# Sequence variation at the interface between a nanobody and a bacterial thioesterase

The target is a thioesterase from Gammaproteobacteria, a member of a broad class of enzymes that cleave thioester bonds; the sequence shown may be one domain of it. The binder is a nanobody, a single antibody domain that usually contacts its target through three loops, CDR1 to CDR3.

Target sequence: MENLLQDFPVVTEIPVAWGEMDALQHVNNVVYFRYFETARIDYFRHIQLMEDIAITQIGPVLSETQCRYKIPVTFPDTLLVGSRVSDVQADRFSMEYQVVSKKLGKVTTTGSATVVMFDFKNGTKAKLSERILDAIQTLQDLPS

Starting nanobody sequence: EVQLVESGGGLVQAGGSLRLSCVASGIDDSIAFMAWYRQPPGNERDWVATIDPEGTYYADSVKGRFTVSRDNAKNTLYLQMNSLEPEDTATYYCWDENNDIWGQGTLVTVSS

In silico complex, binder last:
């Protein structure tokens, strides 16, 4: 199970809630984007991005998200959501997600997002700071 | 070719409401990262609101009065403007980040 997420520096544990089931008794497809959001915020806490946003008012806006559903998830279950950063550019980066079901012992879902840094004070795109770039690199270089 | 066309501007009295629309054409995909800006007469263009797949964001001057939303089936971005003030008088533009394109604008005039 841990090998399924070995390339993911942040792993977020999310219990499946009964109310997330649709009429077919599977986690509703839209709910997976909320799991990705939870994992993304967890990643951002590891690089202390939330503290930077509070000071600079420069924070993330999503320009694209995707989800690929492989195996339906059903209640009860606990999900391990791995997150990592790739394709770092001046004002944006990609995030990749991999969802592992503890019940099934398998990858059930993958996803991605493009995160664009936005200056909410001035209403313009903004460059990633050197501190954030260094924090991403440091986190991504840690052994899993 | 991707085009953005704003509509819904006009003359409204202070305290009134208006809904602007921005129709995106030439796009098969749903609207993702889009924003509203406004340019008051004789002034620079100011950011108003942004929408992405997970949330909405507002300039302090409009927070609580304006609401951005979208209808993906119609490829249309909306700006609901409530409690309008004369300072809201401007040409309103929508912007699509992915294509870096702007609409031609729609004029909103708020009279006292």

Residues are numbered sequentially along each chain as shown, not by an antibody scheme. Structures and outcomes alike are computed: a structure prediction model judges each interface, and no binding is measured. Each variant is compared with the working design, meaning the best one so far, and replaces it only when predicted to be better.

## The site on the target

The modelled site centres on target strand residues V61, L62, S63, E64 and T65, with V116 and F118 beside them. F120 and G123 lie at one side, R92 and K125 offer positive charge, and a helix presents E37 and R40.

In the starting nanobody, F33 of CDR1 rests on target V61, S63, V116 and F118, while A32 touches S63. In CDR2, the D52 side chain hydrogen-bonds to the backbone of L62, P53 covers L62 and T65, E54 forms a salt bridge with R40 although E37 sits close by with the same charge, and Y57 lies on F120. In CDR3, W95 packs against K125, and E97 forms salt bridges with R92 and K125. From the framework, W47 covers F118, F120 and G123, and Y37 hydrogen-bonds to the backbone of G123.

## CDR1, CDR2 and the charged tip of CDR3

The first variant carries four mutations: F to Y at position 33, D to S at 52, E to S at 54, and Y to F at 57. Against the working design, it is predicted to be far weaker. The model gives no trustworthy placement for it, so its new contacts cannot be read. At stake are the F33 packing, the D52 hydrogen bond to L62, the E54 salt bridge with R40 and the Y57 contact with F120. Losing two acidic side chains may contribute, but the four changes cannot be separated. The starting design stays in place.

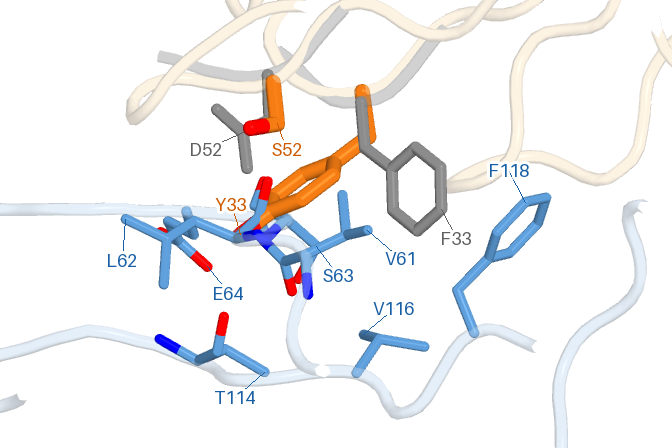
F33Y and D52S, with the variant laid onto the earlier design's pose: old side chains gray, new ones orange, and target residues, including V61, L62 and F118, blue. These views use one predicted model apiece and draw its polar contacts as dashes; the description keeps to bonds found in a majority of the models.

The next variant has one mutation, E to Q at position 97 in CDR3. The short version is that binding probably does not change, as far as the model can tell. E97 bridges target R92 and K125; Q97, which is neutral, cannot form those salt bridges. Instead it hydrogen-bonds to the backbone of target Y69 and packs on that residue. The nanobody also sits differently, so this is not a simple exchange of one contact for another, and the contacts alone do not explain the even result. The mutation is not carried forward.

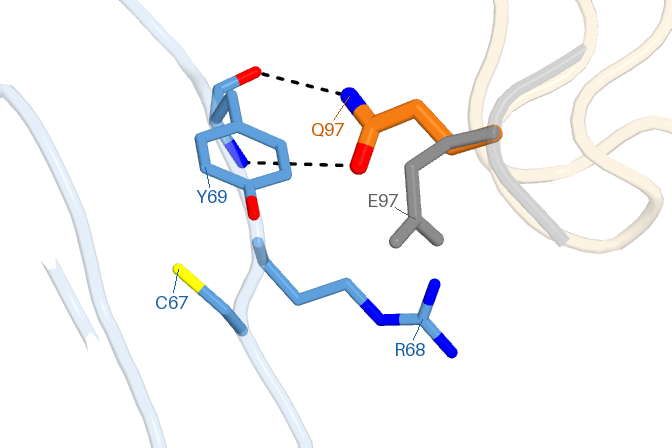
E97Q, with the old binder laid onto the new pose, beside target C67, R68 and Y69.

The third variant changes F to L at position 33 in CDR1. In the prediction, this mutation pushes binding upward, by a clear margin. F33 touches target V61, S63, V116 and F118; L33 keeps the first three and gives up F118. The gain therefore comes with fewer contacts, and one possible reading is that the smaller, still greasy side chain suits this patch better than an aromatic ring. L33 enters the working design.

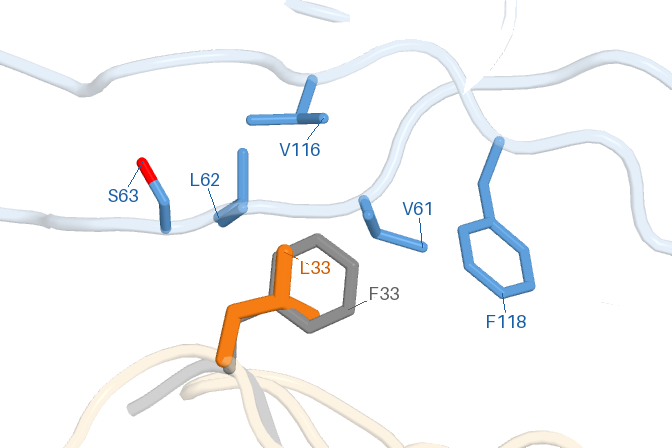
F33L against target V61, L62, S63, V116 and F118.

The fourth variant combines D to R at position 52, P to Q at 53, E to I at 97, and N to F at 98. It is instructive because the set is predicted to impair binding severely. Once more, there is no reliable pose to inspect. The original residues supply the D52 hydrogen bond to L62, P53 packing on L62 and T65, and the E97 salt bridges; N98 only grazes S63. Replacing two acids, one of them with a positive charge, plausibly disturbs the match to this site, though no single mutation can be blamed. The working design is unchanged.

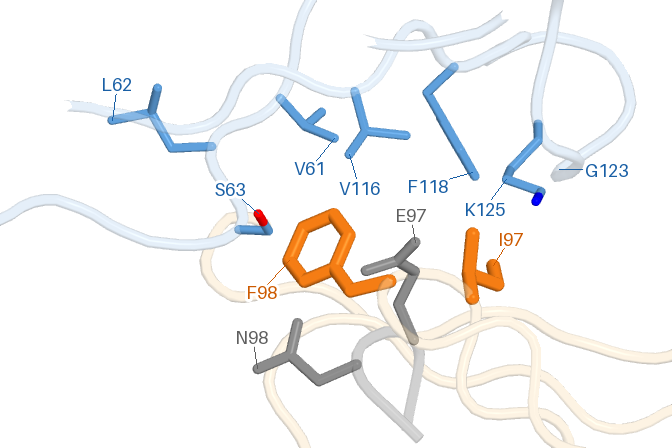
E97I and N98F near target S63, F118, G123 and K125.

## CDR1 and CDR2 along the S63 to T65 strand

The next variant makes four changes: I to L at position 31, A to K at 32, P to I at 53, and G to H at 55. For this mutant, target binding is predicted to be enhanced, clearly though not dramatically. K32 keeps the contact with target S63 and adds a salt bridge with E64. I53 packs along L62, S63, E64 and T65, and its backbone pairs with that of L62. H55, where glycine had no steady contact, hydrogen-bonds to E37, while position 31 touches nothing lasting before or after. Opposite charges at K32 and E64 offer a sensible partial explanation, but the credit belongs to the group. All four mutations are carried forward.

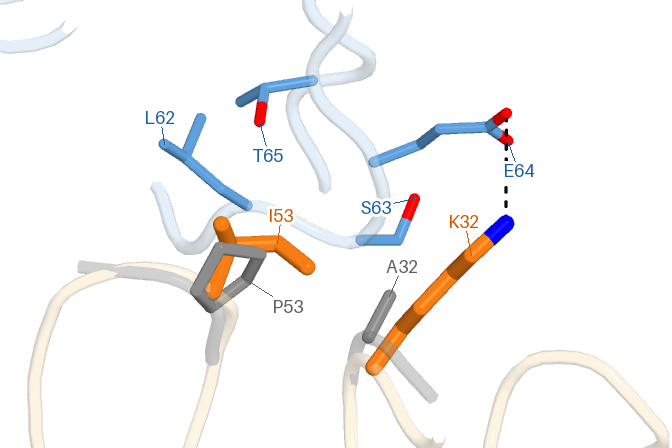
P53I and A32K along target L62, S63, E64 and T65.

A single mutation follows, N to L at position 98 in CDR3. It appears to have no effect on predicted binding. N98 makes only a marginal contact with target S63, and L98 makes no steady one. With so little contact to lose, an even result is unsurprising. N98 remains in the working design.

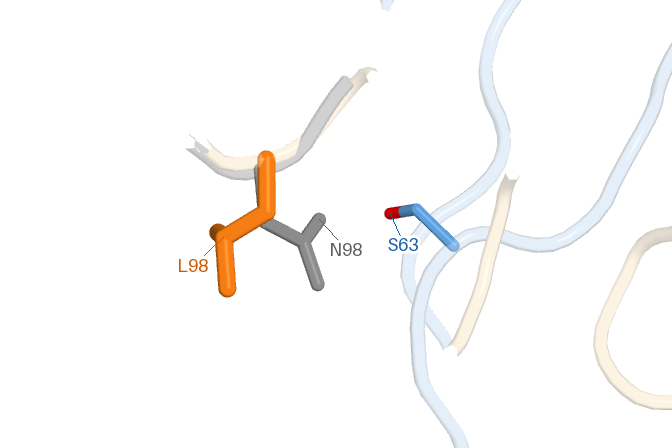
N98L beside target S63.

The seventh variant returns L to F at position 33 and adds I to L at 53, E to L at 97, and N to L at 98. Compared with the working design, it is expected to be much weaker. The model does not settle on a dependable arrangement, so only the contacts at risk are known: L33 on V61, S63 and V116, I53 along the strand, and the E97 salt bridges with R92 and K125. Loss of the charge at position 97 may matter here, but the combination does not isolate it. None of the four changes is kept.

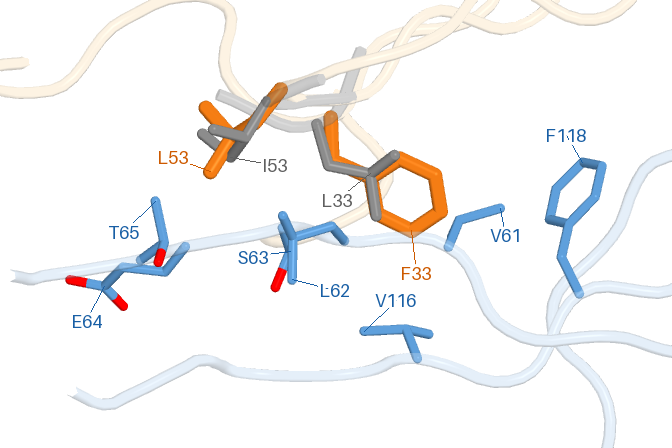
I53L and L33F around target V61, L62, T65, V116 and F118.

## CDR2 at positions 57, 52 and 50

The next variant tests Y to L at position 57. In short, binding is likely to be much worse, according to the model. In the working design, Y57 packs on target V61 and F120. The variant has no confidently modelled pose, so the fate of those contacts is unknown. Leucine is greasy but lacks tyrosine's aromatic ring and hydroxyl, which may be what this spot misses. Y57 stays.

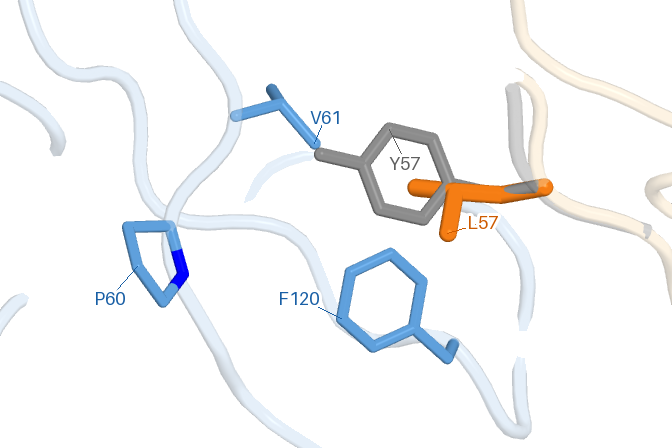
Y57L near target P60, V61 and F120.

The same position then receives a smaller polar residue, Y to T. This mutation, too, drives predicted binding sharply downward. Here the contacts are visible: T57 still reaches target F120 but no longer packs on V61. Threonine is probably too small to fill the space tyrosine occupies. Y57 is retained again.

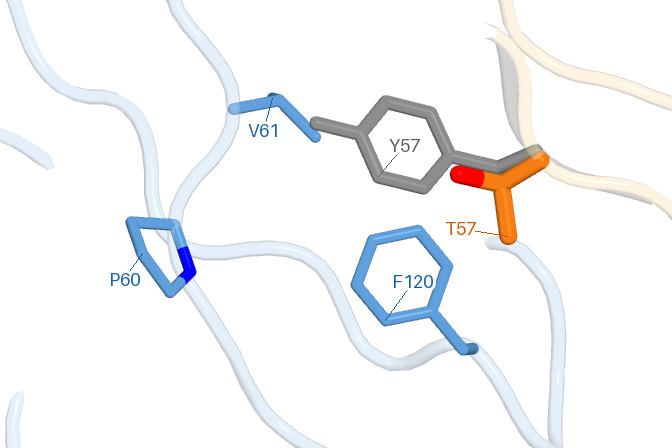
Y57T near target P60, V61 and F120.

Attention moves to position 52, where D becomes V. The mutation deserves notice because it is predicted to impair binding badly. D52 packs on target V61 and L62, and its side chain hydrogen-bonds to the backbone of L62. Valine's side chain cannot form that hydrogen bond, a likely part of the loss, although the variant's own pose is too uncertain to show what replaces it. The working design keeps D52.

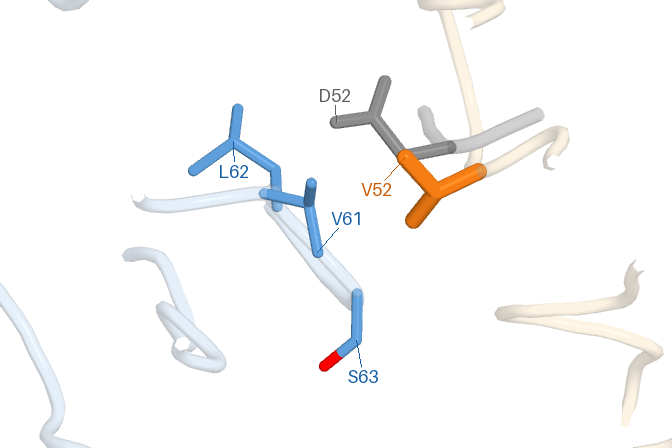
D52V beside target V61, L62 and S63.

The eleventh variant changes T to L at position 50, at the start of CDR2. With this mutant, predicted target binding is enhanced by a clear margin. T50 makes only a glancing contact with target F118, whereas L50 packs on both V61 and F118. A larger, greasier side chain plausibly suits these two hydrophobic neighbours. L50 joins the working design.

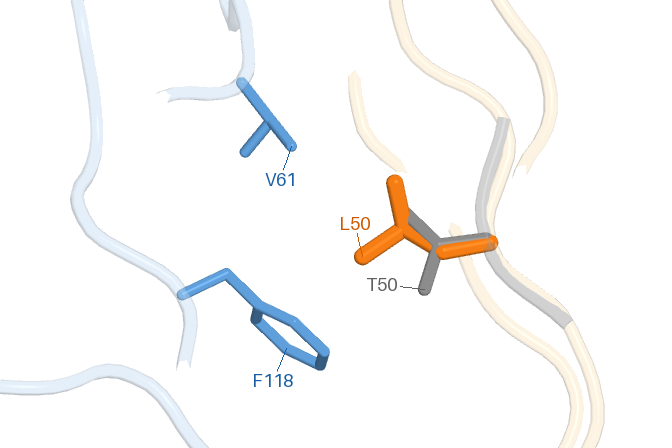
T50L against target V61 and F118.

## CDR2 against V61, L62 and F120

Position 53 is next, with I to L alone. The mutation appears to leave predicted binding about where it was. That is notable given the contacts: L53 keeps E64 and T65 but loses its packing on L62 and S63 and the backbone pairing with L62, and K32 also lets go of S63. The contact list does not explain why so little changes. I53 remains.

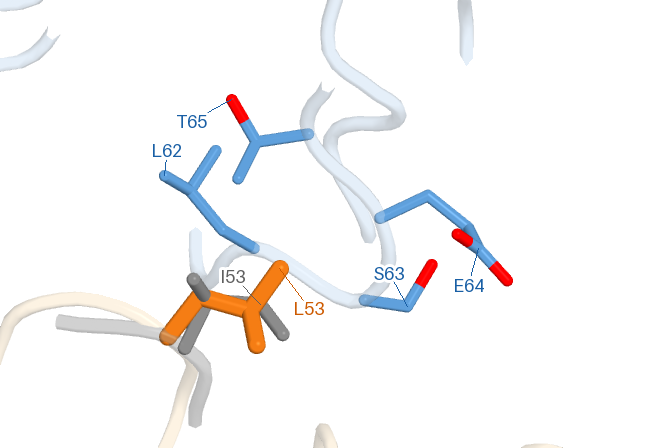
I53L along target L62, S63, E64 and T65.

D to V at position 52 is tried again, now with L50 present. Relative to the working design, it is again predicted to be far weaker. This time a pose can be read: V52 packs on V61 only, without L62 or the hydrogen bond to its backbone. Neighbours shift as well, with L33 leaving V61, I53 losing its backbone pairing with L62, and E54 no longer packing on L62. Loss of the polar contact remains the simplest partial reason. D52 is kept.

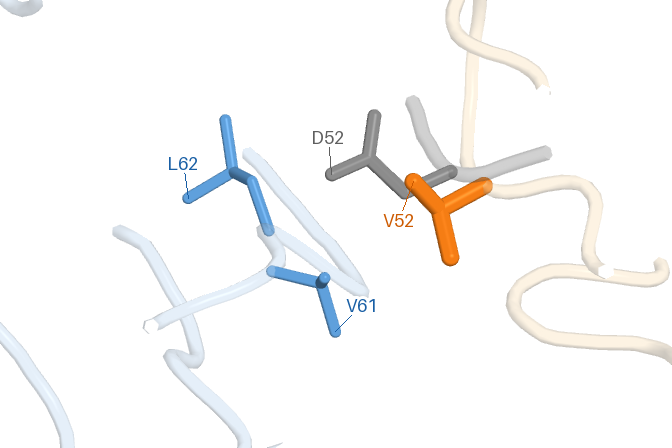
D52V beside target V61 and L62.

At position 57, Y now becomes K. In brief, the model expects worse binding, a plain loss rather than a large one. K57 still packs on target F120 but gives up V61, as T57 does. A charged, non-aromatic side chain is probably a poorer partner for this hydrophobic pair. Y57 holds its place.

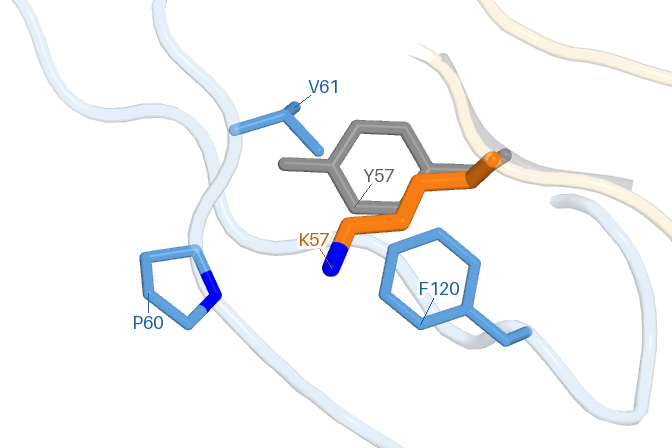
Y57K near target P60, V61 and F120.

The fifteenth variant changes D to L at position 52. Predicted binding moves strongly downward. L52 still packs on both V61 and L62, so what it lacks is the side-chain hydrogen bond to the L62 backbone, which suggests that greasy contact cannot stand in for it. Elsewhere, K32 loses S63, L33 loses V116 and I53 loses its backbone pairing, while E97 gains a hydrogen bond to S63. The working design is unchanged.

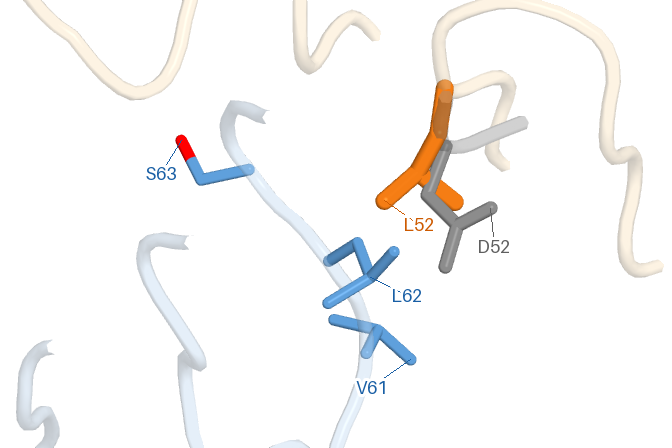
D52L beside target V61, L62 and S63.

## The complete interface

The overall best design carries L31, K32, L33, L50, I53 and H55, and is predicted to be far better than the starting nanobody, with a confidently modelled interface.

Final nanobody sequence: EVQLVESGGGLVQAGGSLRLSCVASGIDDSLKLMAWYRQPPGNERDWVALIDIEHTYYADSVKGRFTVSRDNAKNTLYLQMNSLEPEDTATYYCWDENNDIWGQGTLVTVSS

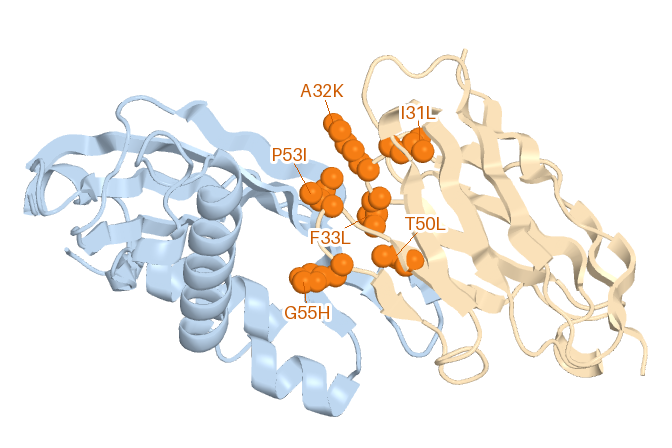
The whole final complex, with the target pale blue, the binder pale orange, and the side chains that differ from the start as orange spheres.

## What this target wants from a binder

The predictions favor a CDR2 that combines one firm polar contact with well-fitted hydrophobic ones. Position 52 wants aspartate, hydrogen-bonded to the backbone of target L62: valine and leucine each cost a great deal on their own, while serine and arginine appear only in losing combinations. Position 57 wants tyrosine against V61 and F120; leucine, threonine and lysine all do worse alone, and phenylalanine is untested by itself.

Around V61, V116 and F118, medium-sized greasy side chains are favored. Leucine beats phenylalanine at position 33 and threonine at position 50, each as a single change. At position 53, isoleucine and leucine are predicted to be equivalent, so a greasy residue seems suitable without its exact shape being critical.

Charge matching looks useful but is less firmly established. K32 facing E64 and H55 facing E37 arrive together with other mutations, so their separate worth is unknown. E54 pairs with R40, and its replacement is seen only within a losing group. E97 pairs with R92 and K125, yet glutamine there is predicted to be equivalent in a shifted pose, so the acid is reasonable rather than proven necessary. Position 98 carries little of the interface.

The clearest things to avoid are greasy substitutes for D52 and non-aromatic substitutes for Y57. Packing that looks intact does not guarantee a good prediction, as L52 shows, and losing contacts does not always spoil one, as L33 and L53 show.